The target is a DUF2493 domain-containing protein, or possibly one domain of it, with this sequence: MKLIIAGSRNFTDYQKLKTECSQFLQGHKNIEIVSGGHYKGADRLGIQYAKEKGFNLIKFPAEWNKFGKAAGPKRNKEMARYADALIVFWDGKSKGTKSMINLAKKEGLKIKIIFYINQS

Its binding site takes in a strand near the C-terminus, a nearby helix and the surrounding loops. The binder is a 126-residue nanobody, numbered sequentially rather than by an antibody scheme. All structures and binding outcomes here are computed, not measured.

The starting nanobody is: EVQLVESGGGLVQPGGSLRLSCAASGRTSGLYIMAWYRQAPGKGRELVAGIIGVGITDYADSVKGRFTISRDNAKNTLYLQMNSLRPEDTAVYYCAASTRETFLDFEFRESQFDYWGQGTLVTVSS

In silico complex, binder last:
């Protein structure tokens, strides 16, 4: 099972991420966590989750020097084509997260969306 | 404690257009998932279109390319733009909303919606 863990950069609730990912992965074998590699938010917590559980981790960093502002969308498309599923933590507003969901939908991934309220 | 009120229904000729609106009031925070359903005479209620967050959308096959679901979160209003209308689109159209914090695989099941409007009639007739 290749699982993308993604979401908004202001998501900080590791316990919720751990609970939701563990429930989603229940009964699956050969777990690999797929990450965009961002240093904050759901990406960072997903990397932490992979390390805590001892799962394989693969990162898809954006190649900004090669593709400029198209690097993020290209990287997200590569992740969607590689993986089997997406779990995403979304404030319902983030456009980057919306774009990731749309790409995963187009590629036929299993998708779970967890909404959260951003307390700023 | 959420109220939904539909408007914009009416009589229209085949090939025509209508825009439905659904005003949400009350405790509208956390309404991440909304949808339009319709019920033709003598038939069950069926999904027309669903929307998640600021605009992840899905459509019934019968309306793809003709209908567009959208929402204005500032106004707490859901819209359905209906183009190229056909007689088989004749139905009462219902607005629905869910307070769920999780959503799986774009399955807009009728049972997940906690709030429903009273409906607005759309008649497509020559």

The binder's CDR3 runs along the target strand, its Glu101, Phe103 and Asp105 making backbone hydrogen bonds with target Phe115, Ile113 and Ile111, respectively. CDR1 rests against target Gly92 and Phe115, while CDR2 reaches target Trp90 and the helix carrying Lys98, Ile101 and Lys105. Each variant is built on the best design so far and compared with it.

Think of Phe103Leu + Asp105Tyr as a predicted downgrade to binding. Binder Leu103 keeps both the backbone bond and the packing with target Ile113. Binder Tyr105 leans on target Lys110 but loses the hydrogen bond that the aspartate side chain made to the backbone of target Ile111. That loss is a plausible cause, though the swaps are not tested separately. Neither is kept.

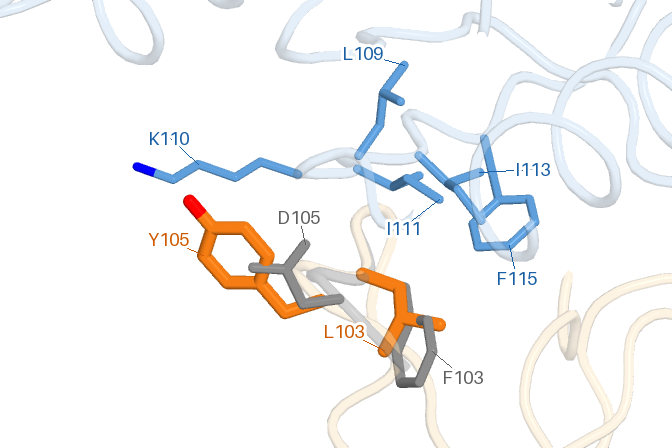
Phe103Leu + Asp105Tyr near target Lys110, Ile111 and Ile113, with old side chains gray, new ones orange and target residues blue. Throughout, dashed lines are the polar contacts of just the one model drawn; only those that persist from model to model count as bonds in the text.

What Asp58Ser + Thr102Val does, basically, is leave predicted binding as it was. Binder Ser58 gives up the salt bridge to target Lys105, while binder Val102 adds packing against target Lys112 alongside Ile114. The effects may cancel, or both may be small. The starting design stays.

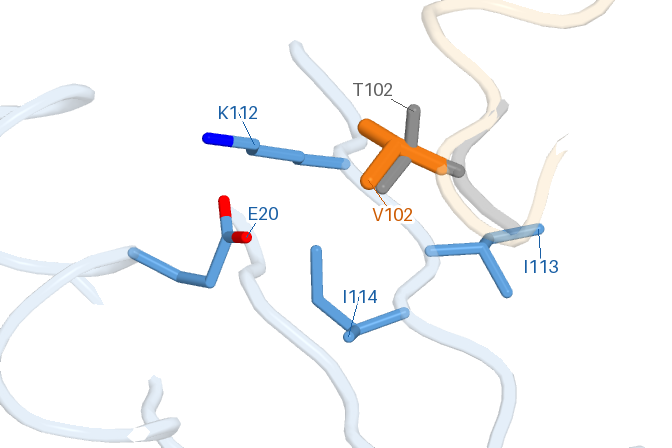
Thr102Val beside target Lys112 and Ile114.

For Glu101Ser + Asp105Leu, the computed consequence for complex formation is a loss. Both positions keep their backbone bonds, but leucine cannot make aspartate's side-chain bond to target Ile111. Although it packs against target Lys105 and Ile111, binder Phe103 loses its packing with target Ile113, and binder Phe106 parts from target Ile101 and Ile111. A hydrophobic residue at binder position 105 may unsettle the loop, and the pair is dropped.

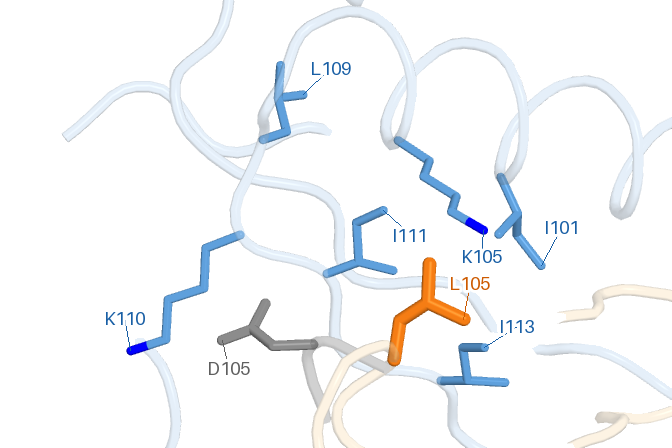
Asp105Leu among target Lys105, Lys110 and Ile111.

Given Phe103Leu + Phe106Gln, the variant is expected to roughly equal the best design so far in binding. Leucine again preserves the contacts with target Ile113. Binder Gln106 only grazes target Ile101, Lys105 and Ile111, where the phenyl ring sat snugly, so that ring may matter less than its contacts suggest. The swaps are not carried forward.

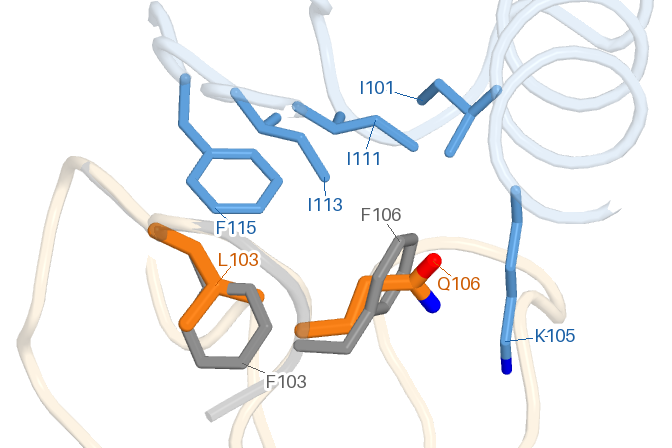
Phe103Leu + Phe106Gln facing target Ile101, Lys105, Ile111 and Ile113.

With Leu104Phe, predicted affinity is flat. Either side chain lies against target Lys112. New packing appears between binder Thr102 and target Lys112, and between binder Asp105 and target Lys110, without evident benefit. Leucine stays.

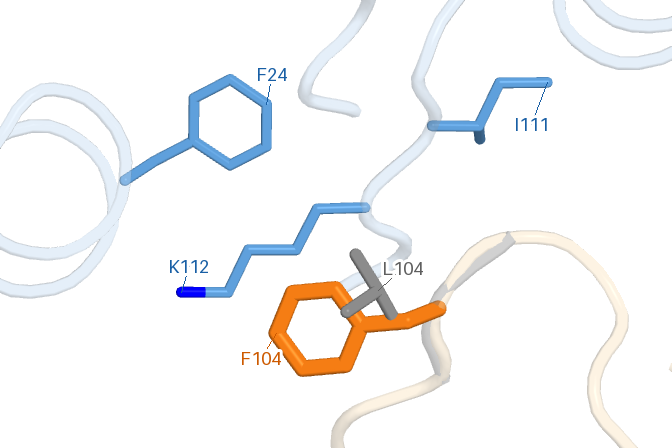
Leu104Phe near target Phe24 and Lys112.

Think of Ile52Met + Gly55Gln as a large downgrade to modelled binding. Binder Ile52 had packed against target Ile113 and Phe115, with binder Gly55 just brushing target Lys98, but this variant cannot be placed on the target with confidence. Methionine may fit poorly, or the CDR2 turn may need glycine's flexibility. There are no reliable contacts to decide between these ideas, and both swaps are discarded.

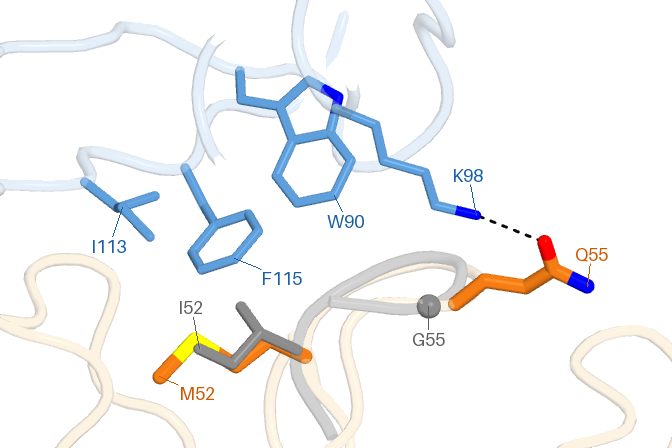
Ile52Met + Gly55Gln with target Trp90, Lys98, Ile113 and Phe115.

What Asp58Tyr + Glu101Ile + Phe106Asn does is leave expected binding about where it was. Binder Tyr58 trades the salt bridge with target Lys105 for packing, binder Ile101 keeps the backbone bond to target Phe115, and binder Asn106 makes no lasting contact. Added packing of binder Thr102 on target Lys112 and binder Asp105 on target Ile111 may compensate. These positions look tolerant, but the starting design remains.

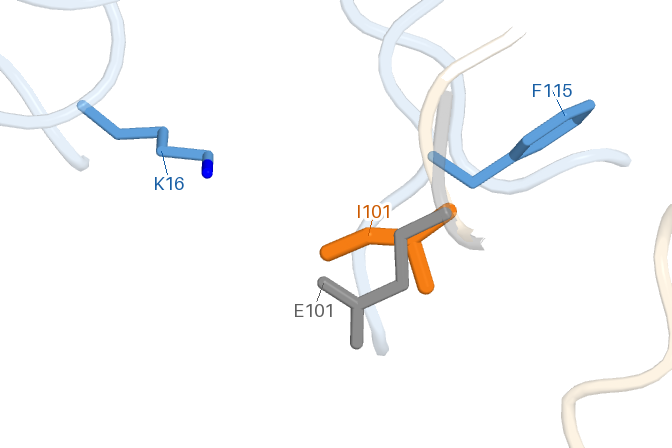
Glu101Ile near target Lys16 and Phe115.

Given Tyr32Phe, the variant is expected to surpass the best design so far in binding. Without its hydroxyl, the CDR1 ring still touches target Gly92 and Phe115 and now reaches Ile117, while binder Ile52 gains contact with target Trp90. A purely nonpolar ring probably settles better into this largely hydrophobic patch. The swap is carried forward.

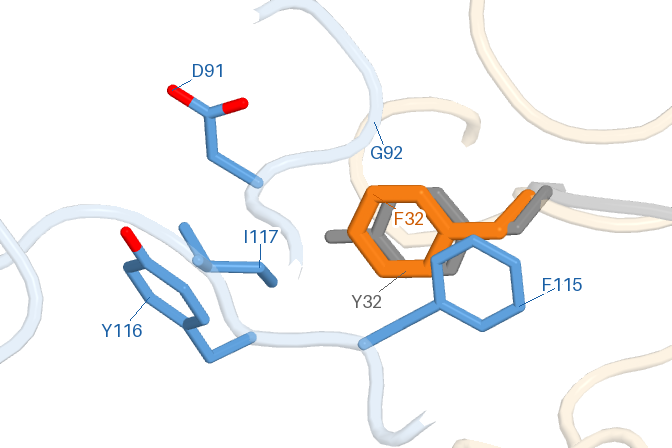
Tyr32Phe beside target Gly92, Phe115 and Ile117.

For Gly30Phe + Phe32Val + Thr57Gln, the predicted consequence for complex formation is a large loss. Binder Val32 holds on to target Phe115 but loses Gly92 and Ile117. Binder Phe30 takes up the contact with target Ile117, and binder Gln57 keeps the backbone bond to target Lys105. Removing the ring at position 32 is the likeliest cause, though the other swaps may contribute. None is kept.

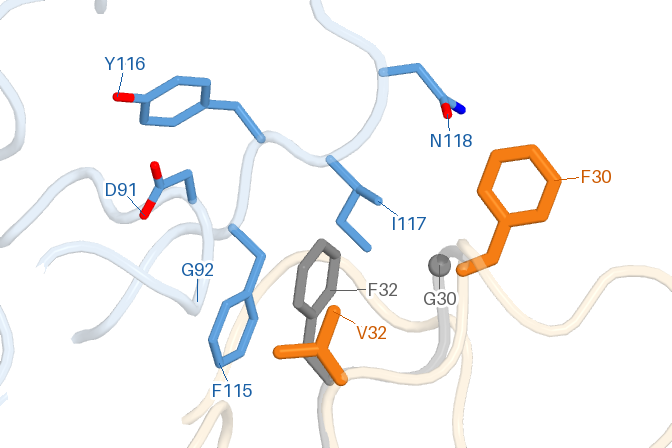
Gly30Phe + Phe32Val near target Gly92, Phe115 and Ile117.

With Phe32Tyr + Asp105Asn, computed affinity goes down. Binder Asn105 preserves both hydrogen bonds to target Ile111, which points suspicion at the tyrosine. Binder Tyr32 keeps the ring's packing and even bonds to the backbone of target Tyr116, but binder Ile52 loses target Trp90. Accommodating the hydroxyl may cost packing nearby, and the variant is set aside.

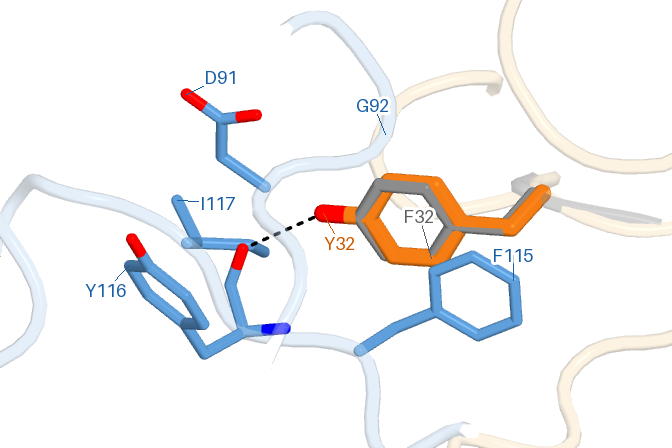
Phe32Tyr with target Gly92, Phe115, Tyr116 and Ile117.

Think of Leu104Tyr + Asp105Asn as a predicted upgrade to binding. In CDR3, Tyr104 lies against target Lys112 and adds a hydrogen bond to it, while binder Asn105 keeps both bonds to target Ile111. Tyrosine suits a lysine, offering a ring for its hydrocarbon stem and a hydroxyl for a polar contact. Since phenylalanine made no difference here, the hydroxyl may be what helps, although asparagine could share the credit. Both swaps join Phe32.

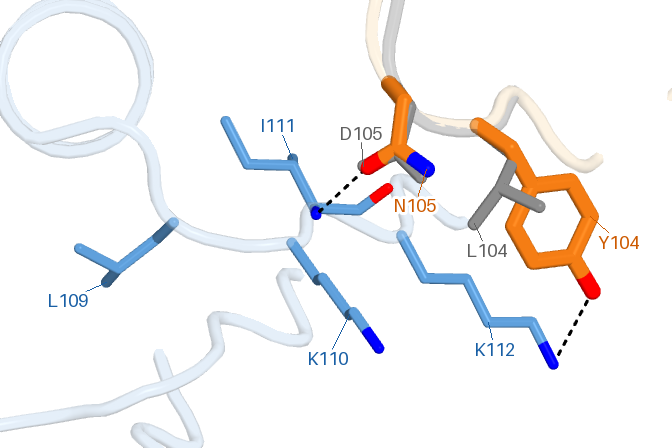
Leu104Tyr + Asp105Asn along target Lys110, Ile111 and Lys112.

What Phe32Tyr does on its own is reduce predicted binding. The binder's ring again bonds to the backbone of target Tyr116, but it stops packing against Tyr116 and Ile117, and binder Ile52 loses target Phe115. This isolates the hydroxyl and suggests that a new hydrogen bond need not repay the packing it disturbs. Phe32 stays.

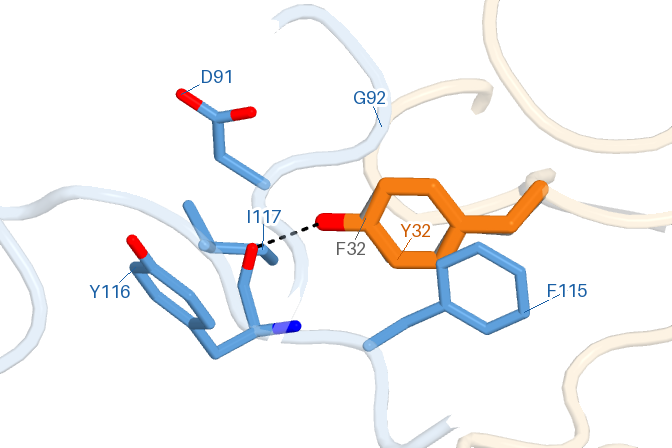
Phe32Tyr next to target Phe115, Tyr116 and Ile117.

For Glu101Ser + Thr102Tyr + Phe103Leu, the modelled consequence for complex formation is a gain. Binder Tyr102 packs against target Lys112 and Ile114, which threonine only skims in the preceding design, and binder Phe106 picks up target Ile113. Binder Ser101 gives up a salt bridge that glutamate had formed with target Lys16, and binder Leu103 loses side-chain contact with target Ile113, but both keep their backbone bonds. Broader coverage of the strand by tyrosine may outweigh these losses, though no swap is isolated. All three are carried forward.

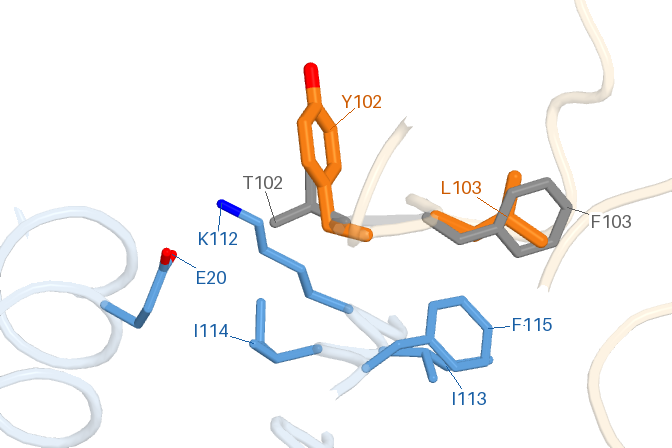
Thr102Tyr + Phe103Leu along target Lys112, Ile113 and Ile114.

Given Ile33Ala + Asp58Glu + Asp114Lys, the variant is expected to fall short of the best design so far in binding. Binder Glu58 keeps the salt bridge to target Lys105, and binder position 114 has no stable target contact either way. Binder Ala33, however, no longer reaches target Phe115. Although binder Leu103 moves against that ring, binder Phe32 loses target Gly92 and binder Phe106 loses target Ile113. A gap left by isoleucine is the simplest inference, and the swaps are dropped.

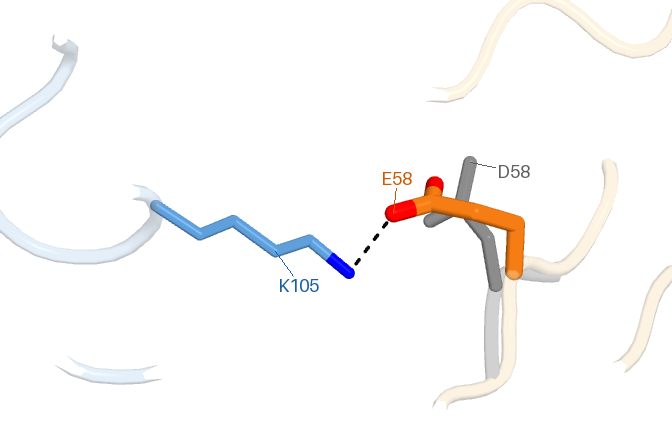
Asp58Glu opposite target Lys105.

With Ile56Glu + Tyr102Val, predicted affinity goes sharply down. Binder Val102 still packs against target Lys112 and Ile114. Binder Glu56 keeps target Lys98 and bonds to target Asn102, but leaves target Trp90 and Ile101. Binder Phe32 and Val54 also lose target Gly92, including Val54's backbone bond. A charge in this hydrophobic spot probably displaces CDR2, though the smaller residue at 102 may add to the cost. Neither swap is kept.

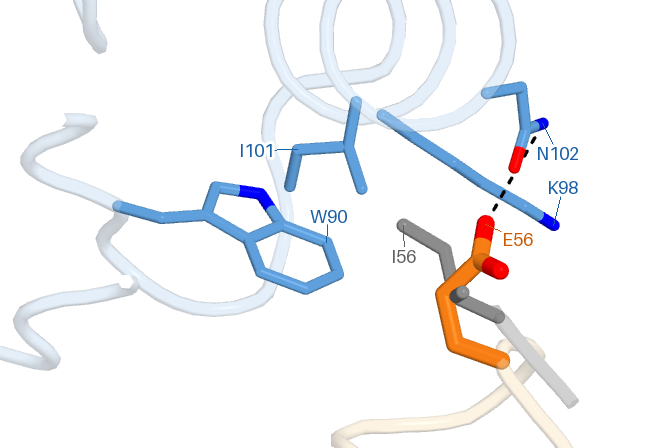
Ile56Glu among target Trp90, Lys98, Ile101 and Asn102.

The best design overall carries Tyr32Phe + Glu101Ser + Thr102Tyr + Phe103Leu + Leu104Tyr + Asp105Asn. It is predicted to bind far better than the starting nanobody, and its interface is modelled with confidence.

Its sequence is: EVQLVESGGGLVQPGGSLRLSCAASGRTSGLFIMAWYRQAPGKGRELVAGIIGVGITDYADSVKGRFTISRDNAKNTLYLQMNSLRPEDTAVYYCAASTRSYLYNFEFRESQFDYWGQGTLVTVSS

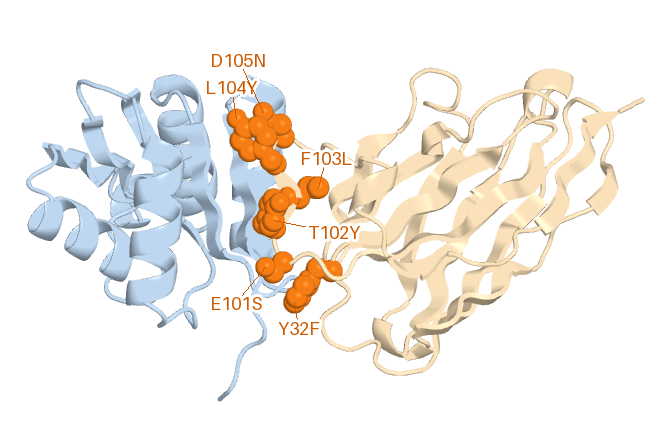
The whole final complex, with the target pale blue, the binder pale orange and the side chains that differ from the start as orange spheres.

The predictions favor a binder whose CDR3 pairs with the target strand through the backbone at binder positions 101, 103 and 105. Side chains at 101 and 103 have some freedom, whereas 105 appears to want a short polar one, asparagine or aspartate, that also bonds to target Ile111. Tyrosines at binder positions 102 and 104, over target Lys110, Lys112 and Ile114, belong to the favored combinations. Binder positions 58 and 106 seem forgiving.

Around target Trp90 and Phe115, the predictions favor close nonpolar packing: phenylalanine at binder position 32 and isoleucines at 33, 52 and 56, with Gly55 left in place. The clearest thing to avoid is a hydroxyl on the ring at 32. Judging from combined swaps, it is also best to avoid shrinking 32 or 33, changing 52 and 55 together, putting a charge at 56, or placing leucine or tyrosine at 105.